An antibody Fv against a nucleotidyltransferase domain

The target was a nucleotidyltransferase domain-containing protein from Halarsenatibacteraceae, possibly a single domain of a larger chain. The site lay along its C-terminal stretch and the neighboring face of its N-terminal helix.

Target sequence: MDKEKALEVTREYAKIVTKHFSVKEVVLYGSFAEDRAREYSDIDVAVIVDKLERDILDAQTLLFRLRHEVDVRIEPVLLEAGKDKSGFLEEVLKTGIKVYSSEISVE

Starting Fv: VH: QVQLQQSGPELVRPGVSVKISCKGSGYTFTDYLMHWVKQSHAESLEWIGVINPGNGRTNYNQKFKDKATMTVDISSSTAYLELARLTSEDSAIYYCARSSKYEFAFDYWGQGTLVTVSS VL: DIVMTQTPKFLLVSAGDKVTITCKASQSVNYGITWYQQKPGQSPKLLIYYTNIRYAGVPDRFTGSGYGTDFTFTISTVQAEDLAVYFCQQDYGTPFTFGGGTKVEIK

Predicted structure:
């Protein structure tokens, strides 16, 4: 799998996820975004929301189930804007590729 | 085969308005965003804004907020750009260009519409 | 607004030469750089998006690289049909902004 395919898979995942969540951004991060992916690399996808309107465990469970509609190599993480104690969200936004933005898509 | 077909050239006097059309074919019109781009010179491209045909919402470059109005007619798969109170500085080629909602590169462009404002 | 500074403005080259065009963003755009080719009398055409991914049907002599603020577009072996103006564009944030273009002529 190459970066172009990973981006395609991430776009398809974003299409599905945006039907279930009010999403601020979807970001491809990790090895594919940084051009260091290997044959068996996971497709790391951050789903960023402004405000989570449901239980976080239920939301994460739904994100994992939705990958079966696209590609099981997707490793989703749910992130809430403004709640970044570890700096992980900041790192994802710094190094990742923005695949979806509600501001740009005028959703 | 995706195609964006724009309306023909406009030669107008200062102070009038023009409305440019861009008809999309060969794809589902409401699944993609429509952008408008101004080319004043061979090396001068400016993004005017984007409209989402699925909901009619827009995001304008602030530079063009008082000049440009973007609309769509879903039934005819046509996007429109209206330019108000034209001056010589509005003389340019205007392009429509589409992107997906999930990848913002402009993969298809219209042929361009030349607008000439002369006194 | 994110200012895109594109250099050089003009290149006169021989067929077979390597062409290198740079774009510098006034702030980080991560990988959100797209390159367009505009041949005389034509609309722009998409060549490269997400910094280094060639659009379908684009010859492999066209390549892109970079991250953050500094980006490079290369034609490894320029051909006569490559006579055009080349533009970079950032699509990381609105308003989208273009470089000032590079006119490539073949002697």
């Amino acid at each position: 799998m190459d970066k172009e395919k990973a981006l395609e898979v991430t776009r398809e995942y974003a299409k599905i996820v945006t039907k279930h969540f009010s999403v601020k951004e979807v970001v491809l991060y990790g090895s594919f975004a940084e051009d260091r992916a290997r044959e068996y690399s996971d497709i790391d996808v951050a789903v960023i929301v402004d405000k989570l309107e449901r239980d976080i465990l239920d939301a994460q469970t739904l994100l994992f189930r939705l990958r079966h509609e696209v590609d099981v190599r997707i490793e989703p993480v749910l992130l809430e804007a403004g709640k970044d104690k570890s700096g992980f969200l900041e790192e994802v936004l710094k190094t990742g590729i923005k695949v979806y933005s509600s501001e740009i898509s005028v959703e | 085969q995706v195609q964006l077909q724009q309306s023909g050239p406009e030669l107008v006097r200062p102070g009038v308005s023009v409305k440019i059309s861009c008809k999309g074919s060969g794809y589902t019109f409401t699944d993609y965003l429509m952008h408008w781009v101004k080319q004043s010179h061979a090396e001068s491209l400016e993004w005017i804004g984007v409209i989402n045909p699925g909901n009619g919402r827009t995001n304008y470059n602030q530079k063009f907020k008082d000049k440009a109005t973007m609309t769509v007619d879903i039934s005819s798969s046509t996007a429109y750009l209206e330019l108000a109170r034209l001056t010589s500085e509005d003389s340019a080629i205007y392009y429509c260009a589409r992107s997906s909602k999930y990848e913002f590169a402009f993969d298809y462009w219209g042929q361009g519409t030349l607008v000439t404002v002369s006194s | 607004d994110i200012v895109m500074t594109q250099t050089p403005k003009f290149l006169l080259v021989s067929a077979g030469d390597k062409v290198t065009i740079t774009c510098k963003a006034s702030q980080s755009v991560n990988y959100g750089i797209t390159w367009y080719q505009q041949k005389p009398g034509q609309s722009p055409k998409l060549l490269i998006y997400y910094t280094n991914i060639r659009y379908a049907g684009v010859p492999d002599r066209f390549t892109g690289s970079g991250y953050g603020t500094d980006f490079t577009f290369t034609i490894s072996t320029v051909q006569a049909e490559d006579l055009a103006v080349y533009f970079c564009q950032q699509d990381y944030g609105t308003p989208f902004t273009f470089g000032g273009g590079t006119k490539v002529e073949i002697k």

Numbering ran sequentially along each chain, and residues marked VH or VL belong to the antibody. At the outset, VH lay against the target's tail, I104 to E107, and its helix around R11, while VL covered target L93 to K98 and the start of that helix. All structures and binding outcomes here were calculated, and none was measured. Each mutant was compared with the baseline, the best design up to that point.

1. The first mutant combined VH F104→I with VL T94→L, and it far outperformed the starting design in silico. In CDR-H3, the phenylalanine had rested against target Y100 and I104; isoleucine kept only the contact with I104. In CDR-L3, threonine had grazed target E103 and I104, whereas leucine packed against both. Aliphatic side chains may have fitted well around the target's isoleucine, although neither swap could be credited alone. Both entered the baseline.

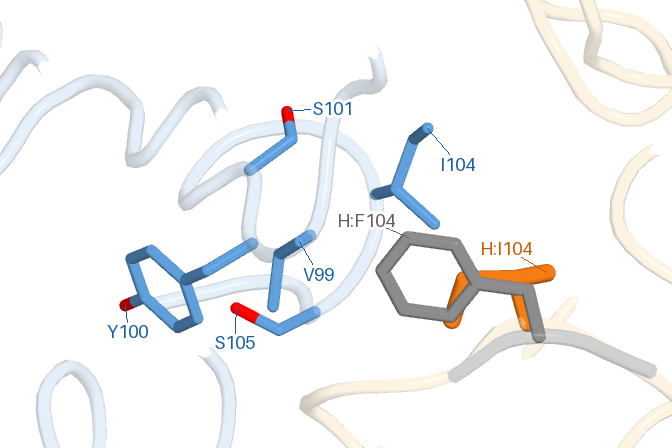
VH F104→I near target Y100, I104 and S105, with the old side chain gray, the new one orange and target residues blue. Each close-up shows one of several predicted models, with close polar atoms joined by dashes; the text counts only contacts that most of the models share.

2. With VH N59→F and VL L94→K, the modelled interface deteriorated sharply. The CDR-H2 asparagine had only brushed target E103 and V106, and the leucine had packed against target E103 and I104. The mutant could not be placed reliably on the target. Either a bulky ring at the edge or a charge beside the target's isoleucine might have been responsible. The baseline stood.

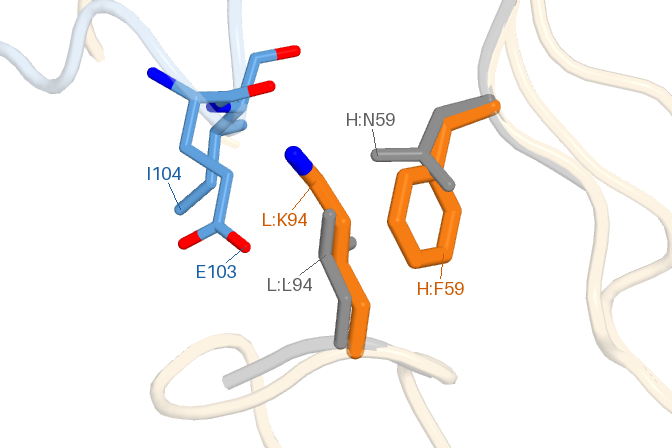
VL L94→K and VH N59→F, overlaid on the baseline pose beside target E103 and I104.

3. VL Y50→R, in CDR-L2, came out about level in the prediction. Tyrosine had covered target L7 and I97. Arginine held on to I97, gave up L7 and hydrogen-bonded to the backbone of target K98. The new bond plausibly offset the lost packing, and the tyrosine was retained.

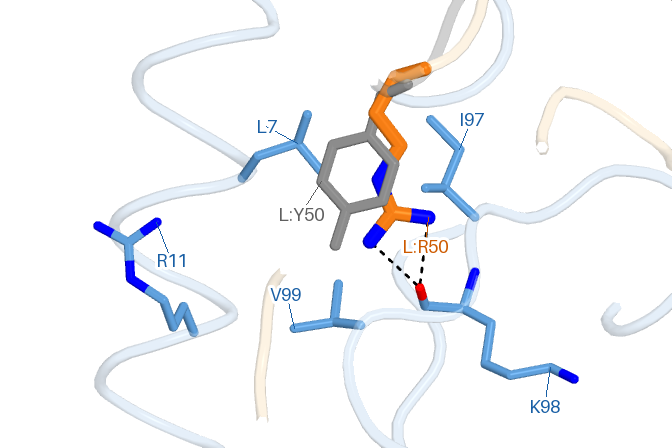
VL Y50→R among target L7, I97 and K98.

4. The calculation strongly disfavored VH N52→L. This CDR-H2 asparagine had hydrogen-bonded to target E107 and to the backbone of target S105. Leucine is similar in size but can make neither bond, which probably explained why no dependable binding mode emerged. The swap was dropped.

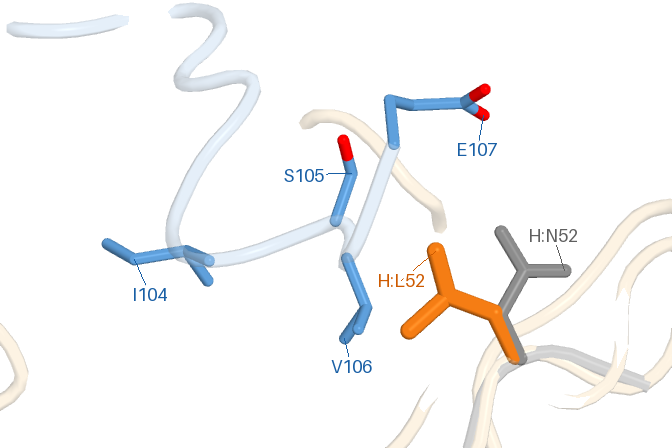
VH N52→L, overlaid on the baseline pose beside target S105, V106 and E107.

5. VH L33→R fell far behind in the prediction. The CDR-H1 leucine had sat against target S105, and with arginine the placement of the Fv became uncertain. A long, charged side chain may have been hard to accommodate so close to the tail, so leucine stayed.

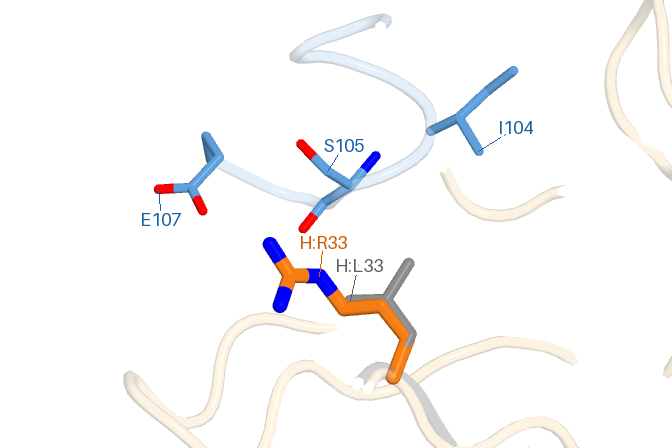
VH L33→R, overlaid on the baseline pose near target I104, S105 and E107.

6. VL Y92→N, in CDR-L3, was computed to be highly unfavorable and was not kept. The tyrosine had hydrogen-bonded to target K98 through its own backbone, something asparagine could also do in principle. Yet the mutant yielded no trustworthy complex, and that contact did not explain why.

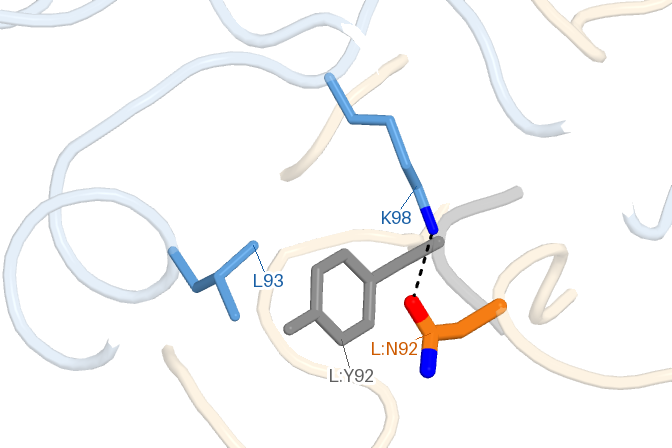
VL Y92→N beside target L93 and K98.

7. Pairing VH K101→R with VL L94→F gave a mutant that badly underperformed in silico. The CDR-H3 lysine had lain against target S105 and formed a salt bridge with target E107; the leucine had covered target E103 and I104. No reliable pose remained. Charge and hydrophobicity were conserved, so the larger shape of either replacement may have mattered. Both were discarded.

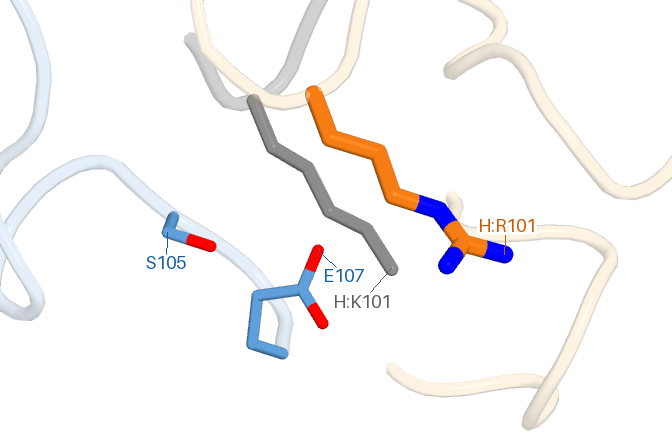
VH K101→R with target S105 and E107.

8. With VH S100→D, the modelled interface improved. The CDR-H3 serine had made no consistent contact, while aspartate came just within reach of target R11 and K15. Nearby, VH Y102 gained packing against target T18, and VH K101 lost its packing against target S105. A negative charge facing basic helix residues offered a likely explanation, and the aspartate joined the baseline.

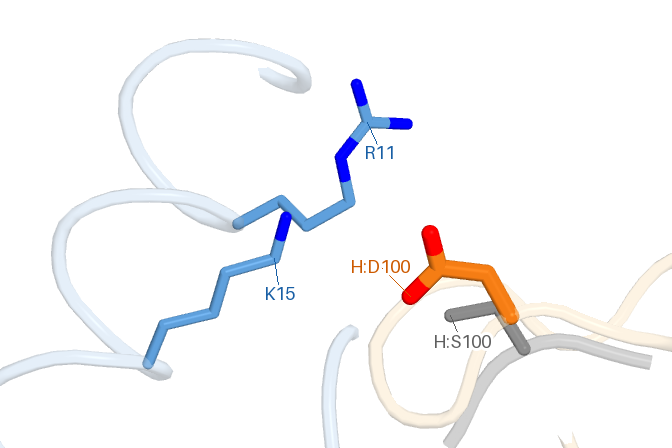
VH S100→D facing target R11 and K15.

9. VH S99→Q together with VL Y92→N came out ahead in the prediction. Glutamine reached lightly to target I104, where serine had made no steady contact. Asparagine kept the backbone bond to target K98 but lost the ring's packing against it. Elsewhere, VH L33 gained contact with target I104, and VH I104 and VL Y50 with target K98. Since VL Y92→N alone had fared poorly, its effect apparently depended on context, which now included both VH Q99 and VH D100. Both swaps were carried forward.

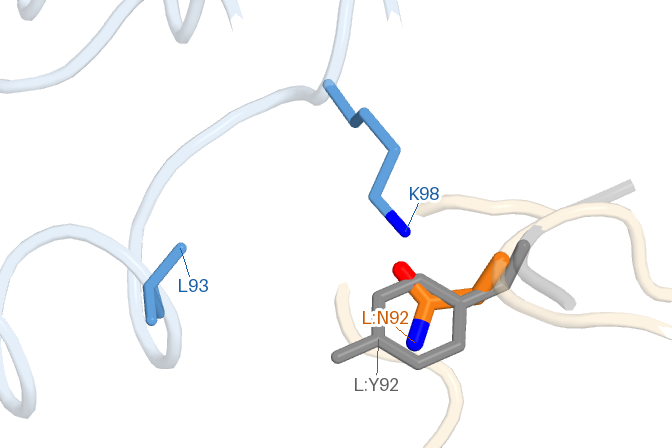
VL Y92→N next to target L93 and K98.

10. The double swap VH L33→N and VL F96→R was heavily disfavored by the calculation. Asparagine traded the leucine's packing on target I104 and S105 for a hydrogen bond to the S105 backbone. In CDR-L3, arginine merely skimmed target I104, against which phenylalanine had packed. Together they removed nonpolar cover from that isoleucine, a loss the added polar bonding seemingly could not repay. The baseline was unchanged.

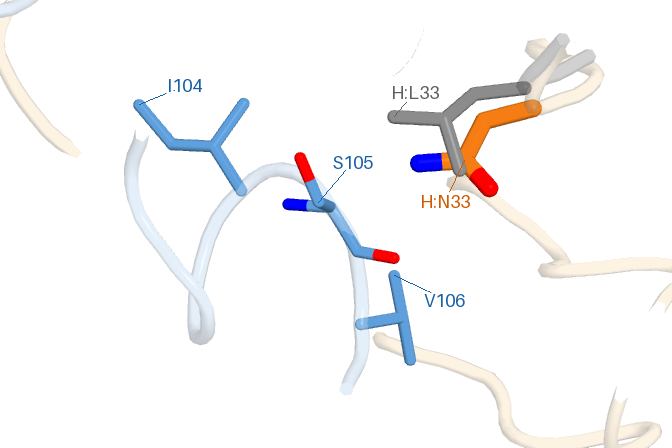
VH L33→N alongside target I104, S105 and V106.

11. VL D91→V, in CDR-L3, was computed to be favorable and became part of the baseline. Both side chains made only glancing contact with target I104, so the contacts did not account for the gain. Removing a charge near a nonpolar patch, or steadying the loop, might have helped.

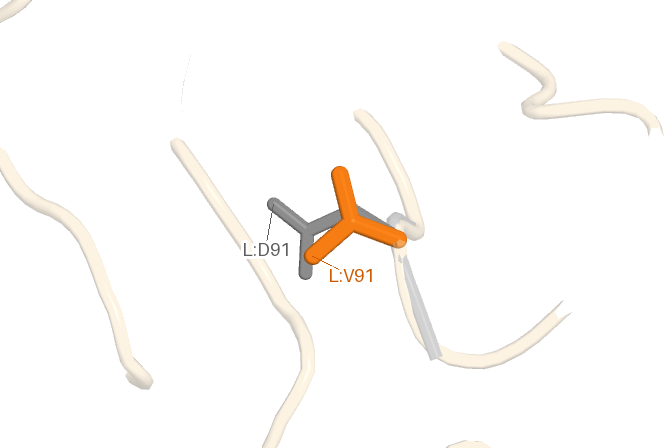
VL D91→V, with no target residue near enough to be drawn.

12. For VH V50→F, the prediction put the mutant well behind. The CDR-H2 valine had been at the margin of target I104 and V106, and phenylalanine left the complex without a convincing arrangement. Light contact evidently did not guarantee room for a ring, and valine remained.

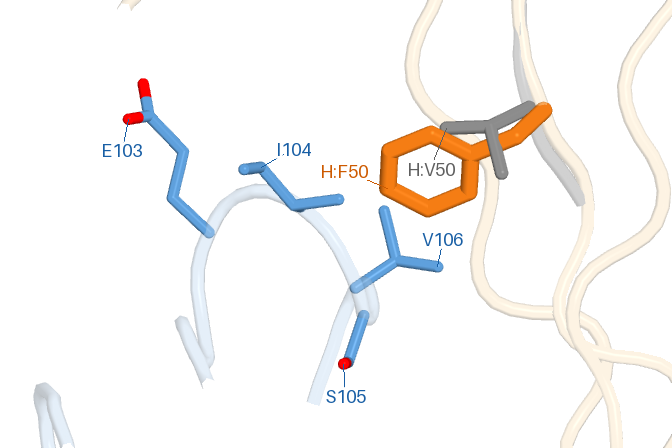
VH V50→F, overlaid on the baseline pose near target I104 and V106.

13. Combining VH L33→R with VH I104→W made the modelled interface deteriorate severely. The leucine had packed against target I104 and S105, and the isoleucine against target K98, V99 and I104. The mutant had no well-defined pose and was set aside. Because the arginine had already been damaging alone, little could be concluded about tryptophan.

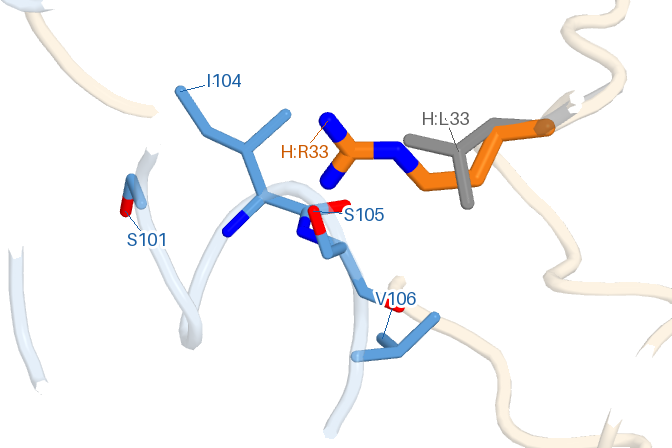
VH L33→R, overlaid on the baseline pose beside target I104, S105 and V106.

14. VL I53→M made no appreciable difference in the calculation. Like isoleucine, methionine lay against target K3, E4 and L7 at the start of the helix. This CDR-L2 position appeared tolerant of a change in nonpolar shape, and the baseline kept its isoleucine.

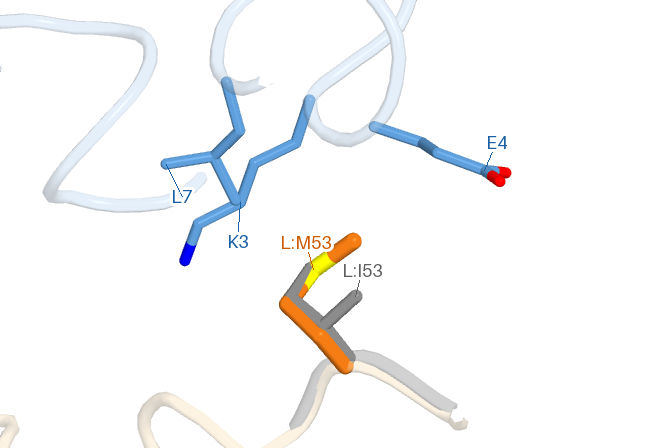
VL I53→M against target K3, E4 and L7.

15. The mutant carrying VH Y102→F and VL I53→V performed much like the baseline in silico. Phenylalanine preserved the tyrosine's packing against target R11, A14, K15, T18 and Y100, losing only the hydrogen bond to T18. Valine retained the contacts with target K3, E4 and L7. The ring therefore seemed to matter more than its hydroxyl, though the swaps were not tested separately. Neither was adopted.

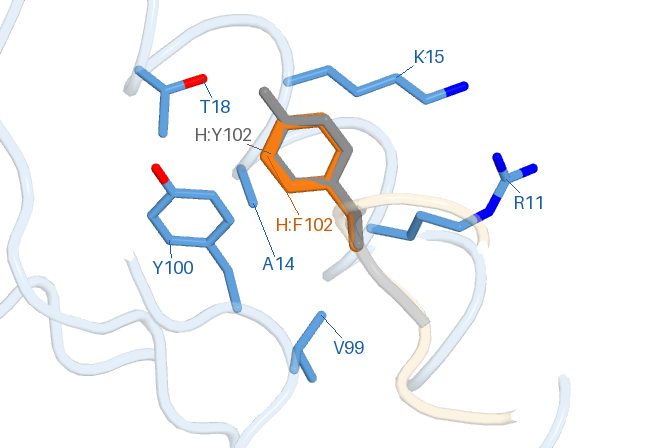
VH Y102→F amid target R11, A14, K15, T18 and Y100.

16. VH E103→L with VL N92→D was computed to be strongly unfavorable, and both were left behind. The original residues had bonded through their backbones, the glutamate to the backbone of target V99 and the asparagine to target K98. The mutant could not be positioned with confidence. Side-chain swaps need not break such bonds, so the cause was unclear; altered charges might have unsettled either loop.

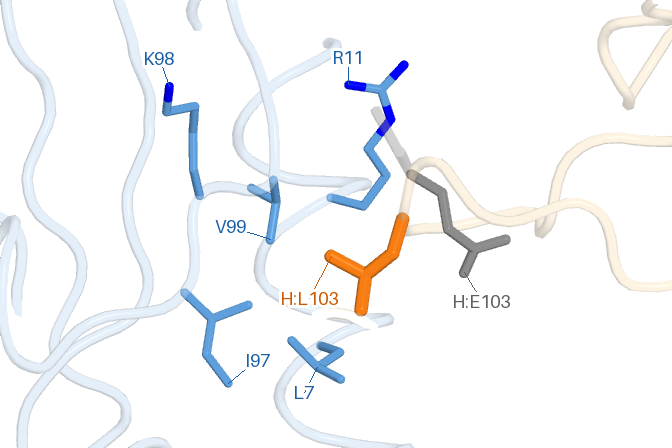
VH E103→L near target R11, K98 and V99.

17. The mutant with VL N30→Y and VL Y50→N underperformed by a wide margin in silico. The CDR-L1 asparagine had bonded to the backbone of target L93 and leaned on target K94. The tyrosine had covered target L7 and I97 and bonded to the backbone of target K98. No credible pose was found, perhaps because tyrosine was too large at the first position or asparagine too short at the second. The baseline held.

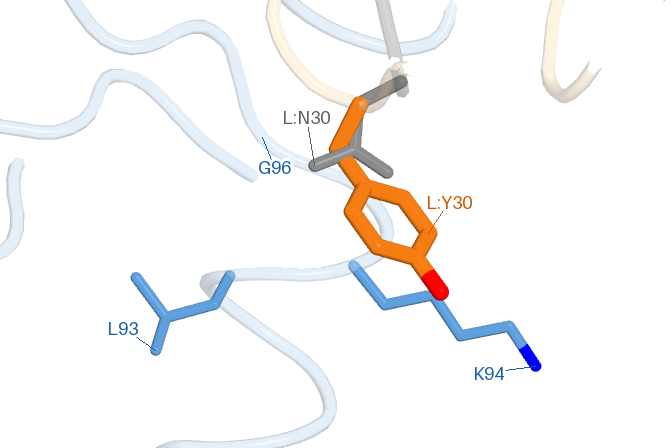
VL N30→Y, overlaid on the baseline pose by target L93, K94 and G96.

18. VH Q99→K was markedly disfavored by the calculation and was not retained. Lysine brushed target I104 as glutamine had, but its neighbors shifted. VH E103 gained a salt bridge with target R11 and lost its backbone bond to target V99, while VH L33 came off target I104 and VH Y102 off target T18. The added charge may have rearranged CDR-H3, at a cost that the new contacts did not offset.

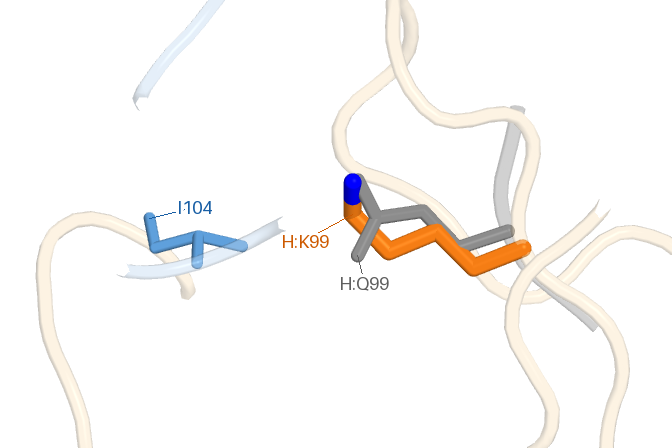
VH Q99→K beside target I104.

The best design overall was mutant 11, which carried VH S99→Q, S100→D and F104→I, and VL D91→V, Y92→N and T94→L. It came out far ahead of the start in the prediction, with a confidently modelled interface.

Final Fv: VH: QVQLQQSGPELVRPGVSVKISCKGSGYTFTDYLMHWVKQSHAESLEWIGVINPGNGRTNYNQKFKDKATMTVDISSSTAYLELARLTSEDSAIYYCARQDKYEIAFDYWGQGTLVTVSS VL: DIVMTQTPKFLLVSAGDKVTITCKASQSVNYGITWYQQKPGQSPKLLIYYTNIRYAGVPDRFTGSGYGTDFTFTISTVQAEDLAVYFCQQVNGLPFTFGGGTKVEIK

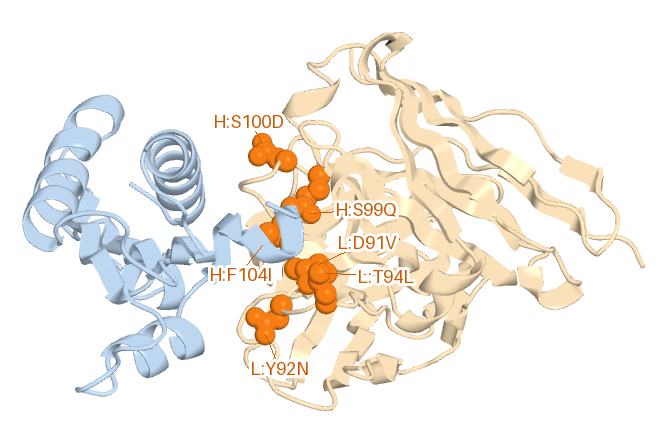
The final complex, with the target pale blue, the binder pale orange and side chains changed from the start as orange spheres.

What, then, did this target want from a binder? The predictions favored nonpolar cover around target I104, supplied by VH L33, VH I104, VL L94 and VL F96, with a small VH V50 and uncharged VH Q99 and VL V91 nearby. Along the tail they favored polar partners: VH N52 bonded to target S105 and E107, and VH K101 paired with E107.

On the helix, the calculations preferred an acidic VH D100, which formed a salt bridge with target R11 in the final model, and the aromatic ring at VH 102 was the main packing partner. The target strand at K98 and V99 was held by hydrogen bonds involving VH E103, VL N92 and VL Y50. VL 50 also accepted arginine, and VL 53 accepted several nonpolar side chains.

The predictions argued against positive charge at VH 33 or VH 99, a ring at VH 50, and leucine in place of the amide at VH 52. They also favored judging each swap in its surroundings, since VL Y92→N was costly alone yet belonged to the best design.